Designing a nanobody against bacterial G/U mismatch-specific DNA glycosylase

The target is a bacterial G/U mismatch-specific DNA glycosylase: MPAPVSGRQPMQSARNARTSAAKSGNHRGDGLPDILAPGLDVVFCGINPGRRAVASGHHFDGRGNRFWRVLFLAGFTPVSMTPAQDRLLPALGCGLTTVVGRATASASELAAHEFAAAAEGFVAKIRACGPRHLAFLGKAAYAGMTGRQELAWGRQAEPFAGAQAWVLPNPSGLNRAFSLDDLVAAYKALRVASASGPAKRP

The starting nanobody, numbered sequentially along its chain, is: QVQLQESGGGLVEAGGSLRLSCLGSGLISDLVTIGWFRQAPGKEREFVASIIQLRGSTNYADSVKGRFTISRDNAKNTVYLQMSSLKPEDTAVYYCAGVDLEVEWVWGQGTQVTVSS

All structures and binding outcomes described here are computed predictions, and none comes from an experiment.

We begin with W105F, in the binder's CDR3 loop. The tryptophan lies against target L36, A37 and P38 and forms a hydrogen bond with the L36 backbone. The predicted verdict is that the swap strongly destabilizes binding, so the starting design remains the parent, the best design so far and the one on which the next variant is built. F105 still touches the same residues, but the hydrogen bond is gone and the binder shifts. Phenylalanine lacks the ring NH of tryptophan and offers less surface, which suggests that an aromatic ring alone is not enough here.

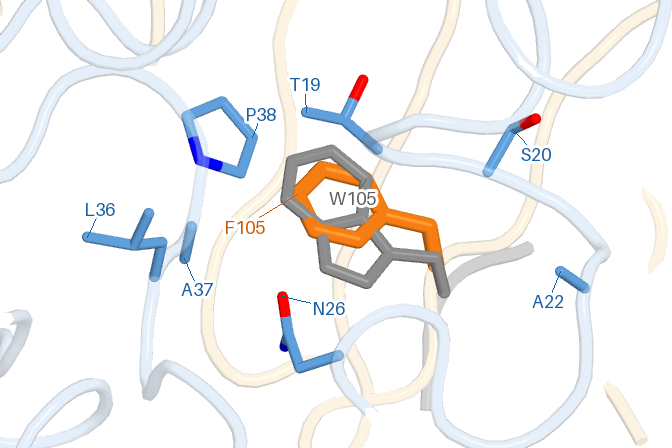
W105F near target L36, A37 and P38, with the old side chain in gray, the new one in orange and target residues in blue. Here and below, any dashes link polar atoms that lie close in one sampled model; some don't hold up in repeat predictions, and the text doesn't count them.

G98K places a long, positively charged side chain in CDR3, where glycine only grazes target P38. Predicted engagement of the target wanes sharply, and the swap is dropped. The variant cannot be placed on the target with confidence, so there are no new contacts to read. Glycine has only a hydrogen for a side chain, and one possibility is that there is no room for more.

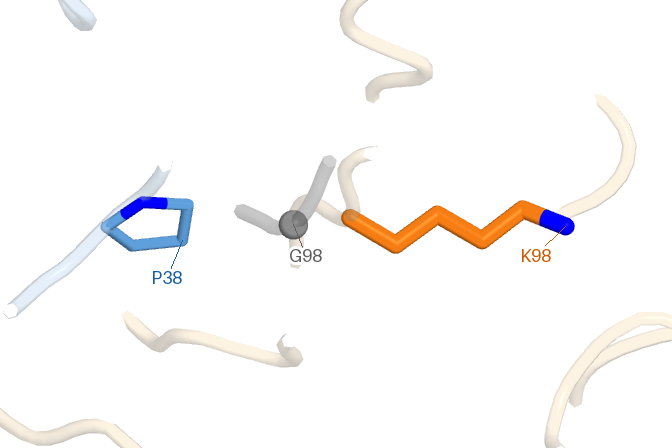
The G98K swap, shown with target P38.

R55I changes a CDR2 arginine that forms a salt bridge with target D41, rests on L92 and hydrogen bonds to its backbone. It also sits near the like charge of target R191. Against the target, the R55I form is predicted to perform better than the parent, and it becomes the new parent. I55 keeps the contact with L92, the binder repositions, and binder S57 picks up a hydrogen bond to D41. Isoleucine is a natural partner for leucine, and removing the charge probably relieves repulsion from R191. A salt bridge can be worth giving up when its surroundings carry a cost.

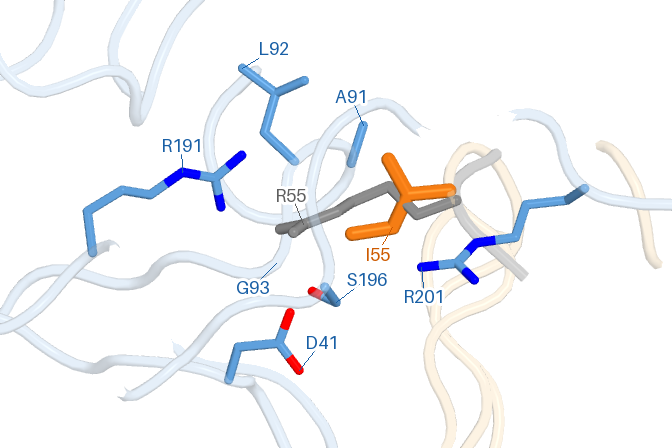
The R55I swap, shown with target D41, L92 and R191.

G98Y returns to the CDR3 glycine at the fringe of target P38, this time with an aromatic ring. The modelled hold on the target loosens greatly, and the parent keeps its glycine. No dependable binding arrangement emerges. Since charged lysine and neutral tyrosine fare alike, bulk or the loss of glycine's backbone freedom is a likelier cause than charge.

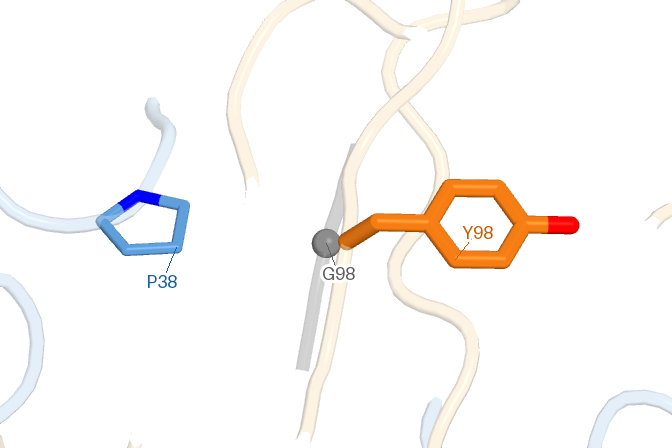
The G98Y swap, shown with target P38.

In CDR1, V32F enlarges a valine that rests on P90 and A91, in a helical part of the target. The computed verdict is a large loss of binding stability, and the swap is not kept. F32 touches target L88 as well as P90 and A91, and the binder moves. The ring may reach that extra residue only by displacing the binder from a better fit, so a longer list of neighbors need not mean a better interface.

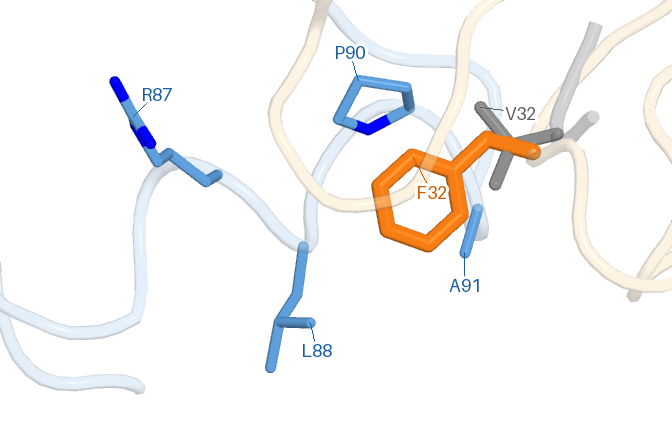
The V32F swap, shown with target L88, P90 and A91.

A97W puts the largest side chain in place of a CDR3 alanine that makes only glancing contact with target P38. Engagement is predicted to fall steeply, so A97 stays. The modelling settles on no reliable complex, leaving the cause uncertain. As at neighboring position 98, a residue that hardly meets the target may still have little free space around it.

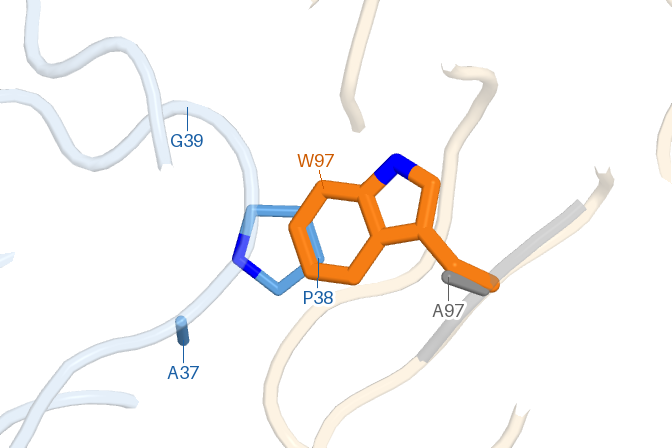
The A97W variant laid onto the parent's pose, with target A37, P38 and G39.

V32E brings a negative charge to the binder valine that lies on target P90 and A91. This form is predicted to perform far worse than the parent and is set aside. Its position on the target is too uncertain to assign contacts. A carboxylate would plausibly pay for shedding water against such nonpolar residues. Taken with V32F, the result suggests that this site prefers a side chain that is both compact and hydrophobic.

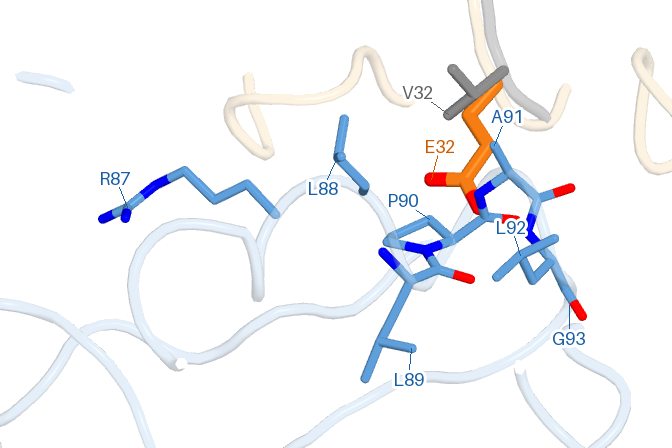
The V32E variant laid onto the parent's pose, with target R87 through G93.

T33S removes a methyl group from the CDR1 threonine that sits against target A37. The predicted hold loosens, and threonine is retained. S33 forms a hydrogen bond to the target P38 backbone, and the binder shifts. Binder N59 gains contact with target G39 and a hydrogen bond to the G130 backbone, but loses its bond to D41. Binder S50 no longer nestles against target G39, and binder W105 loses its hydrogen bond to target L36. The methyl group may help set the binder's position, so that a small swap is felt across the interface.

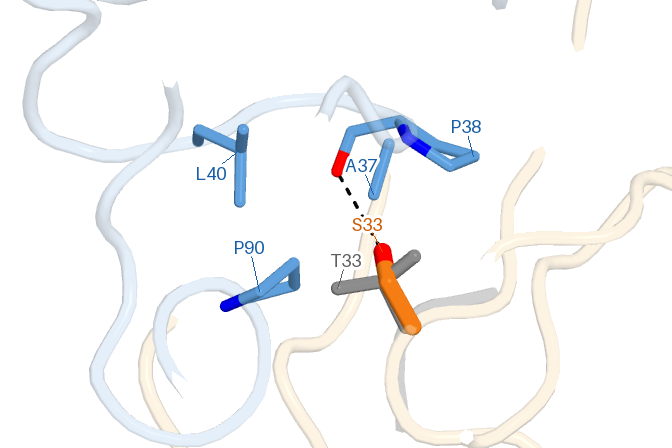
The T33S swap, shown with target A37, P38, L40 and P90.

S50I alters a CDR2 serine that fits against target P38 and G39 and hydrogen bonds to the G39 backbone. The swap is computed to be severely destabilizing for binding, and the parent stands. No trustworthy pose is found. Isoleucine is branched and has no hydroxyl, so it probably crowds the target loop while offering its backbone no polar side chain.

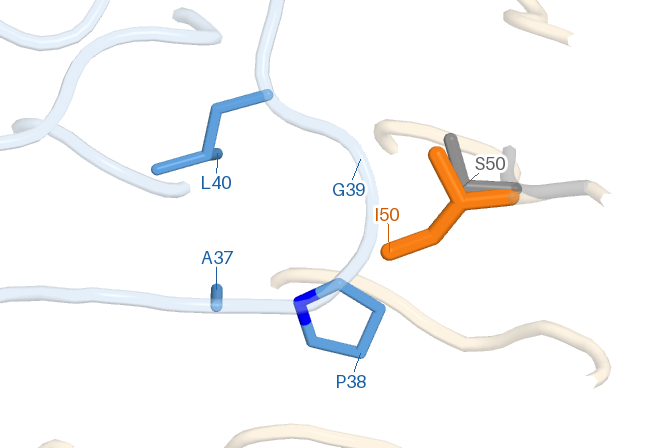
The S50I variant laid onto the parent's pose, with target A37, P38, G39 and L40.

E104N replaces a CDR3 glutamate that has no consistent contact with the target. Predicted engagement persists about unchanged, and the swap is not carried forward. N104 likewise finds no lasting partner, although the binder shifts and its framework residue F47 comes against target C129. Position 104 probably faces mostly solvent, where either polar side chain will do.

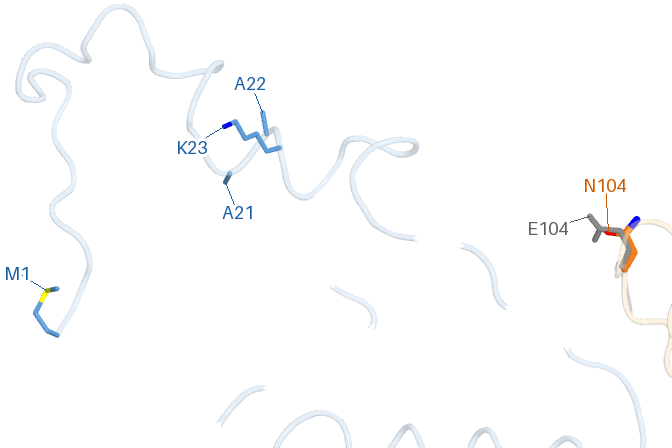
The E104N swap, shown with target M1, A21, A22 and K23.

S50R tries a long, charged residue in place of the binder serine beside target P38 and G39. In the prediction, this form performs much worse than the parent, and S50 stays. Here too the complex cannot be modelled with confidence. Arginine can donate hydrogen bonds and isoleucine's side chain cannot, yet both are costly, which points to size as their shared problem.

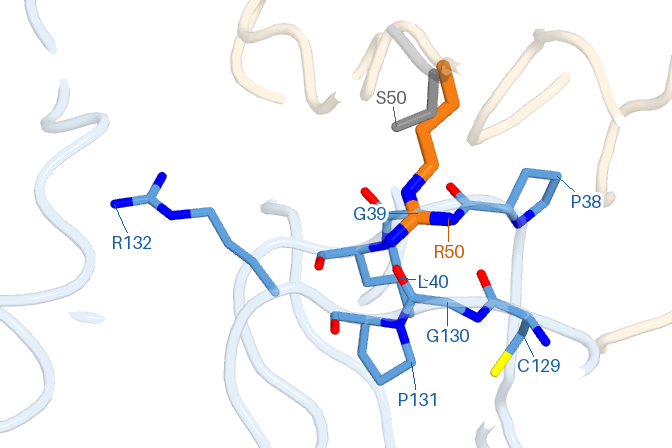
The S50R variant laid onto the parent's pose, with target P38, G39, G130 and R132.

W105Y substitutes tyrosine for the CDR3 tryptophan, which in the current parent covers target L36, A37, P38 and C129 and hydrogen bonds to the L36 backbone. The binder's hold is expected to loosen greatly, and the swap is discarded. Y105 retains only the contact with P38. In the shifted complex, binder F47 meets target P38, binder I52 meets target A91 and binder N59 hydrogen bonds to target R132, while binder S50 loses its close fit against P38 and G39. Tyrosine does carry a hydrogen bond donor, but apparently not where it could stand in for the tryptophan NH.

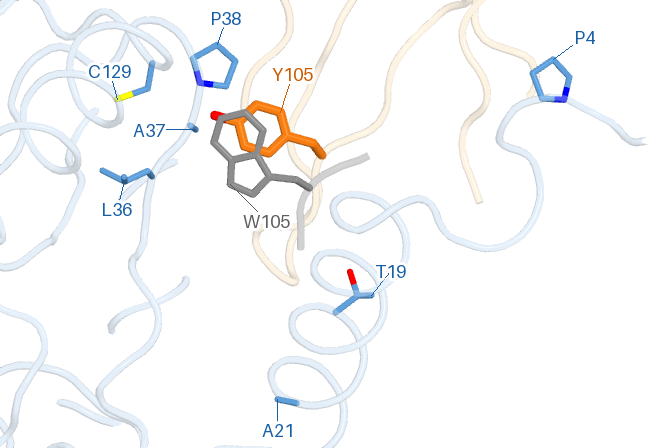
The W105Y swap, shown with target L36, A37, P38 and C129.

W105F is now made on the parent carrying R55I, removing the same tryptophan from target L36, A37, P38 and C129. The predicted verdict is again strongly destabilizing, and W105 is kept. The binder moves, and F105 touches target S24, G25, A37 and P38, having lost L36 and C129. All the swaps at this position give up the hydrogen bond and shrink the ring, so both features may matter, and these variants cannot separate them.

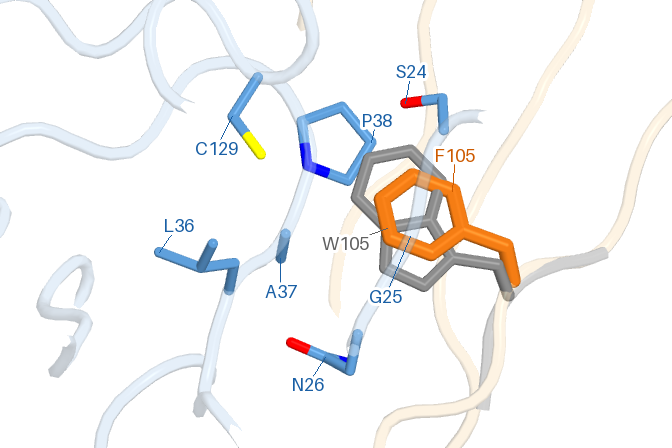
The W105F swap, shown with target S24, G25, L36, A37, P38 and C129.

S57R changes the CDR2 serine that has been hydrogen bonded to target D41 since R55I. Predicted engagement of the target intensifies, and this variant becomes the parent. R57 lies against D41 and forms a salt bridge with it. The likely gain is that a charge pair with added surface contact replaces a neutral hydrogen bond. D41 once more has an arginine partner, now from a position that shows no close approach to target R191.

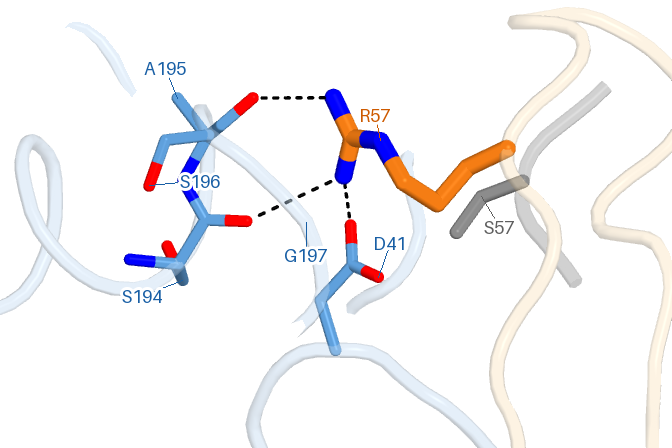
The S57R swap, shown with target D41 and S194 through G197.

V103W enlarges a CDR3 valine that contacts target I35 and R87. The V103W form is predicted to perform worse than the parent and is not adopted. W103 keeps R87 and reaches P90 but leaves I35. Binder T33 gains a hydrogen bond to the target P38 backbone and binder F37 gains contact with target A128, while binder W105 loses both its hydrogen bond and its packing with target L36. The larger ring seems to unsettle W105, a cost that the new contacts do not repay.

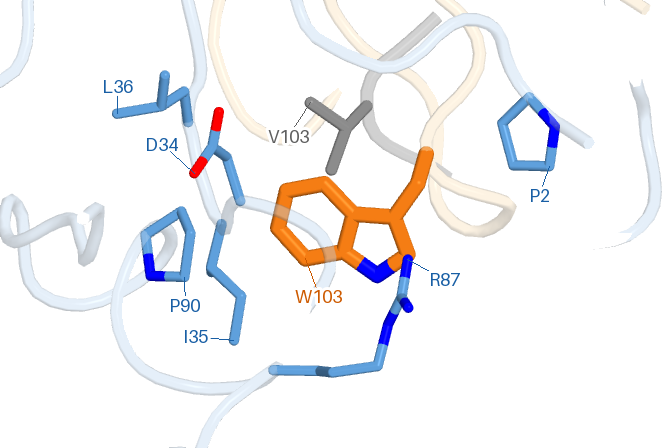
The V103W swap, shown with target I35, L36, R87 and P90.

The best design overall carries R55I and S57R. It is predicted to bind far better than the starting nanobody, and its interface is modelled with confidence.

Its sequence is: QVQLQESGGGLVEAGGSLRLSCLGSGLISDLVTIGWFRQAPGKEREFVASIIQLIGRTNYADSVKGRFTISRDNAKNTVYLQMSSLKPEDTAVYYCAGVDLEVEWVWGQGTQVTVSS

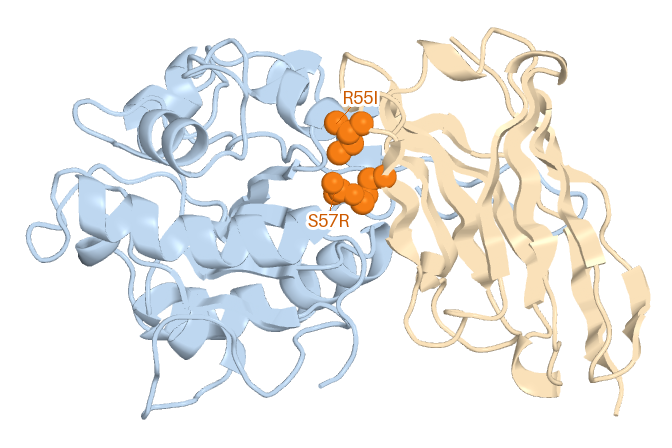
The whole final complex, with the target in pale blue, the binder in pale orange and the side chains introduced by R55I and S57R as orange spheres.

The predictions favor a binder that fits closely around the target loop from L36 to D41. Tryptophan is preferred at binder position 105, where it covers L36 to P38 and bonds to the L36 backbone. A small serine at 50 suits target P38 and G39, and threonine does better than serine at 33, against target A37. Binder F37, F47, N59 and V99 also line this loop, although no variant tests them.

Along target R87 to L92, the favored binder side chains are aliphatic and modest in size: valine at 32 and 103, and isoleucine at 55. Positive charge is favored at binder position 57, where it pairs with target D41, over position 55, where it also approaches target R191. Binder position 104 accepts glutamate or asparagine about equally. The predictions argue against added bulk at binder positions 32, 50, 97, 98 and 103, against glutamate at 32, and against swaps that cost binder W105 its hydrogen bond to target L36.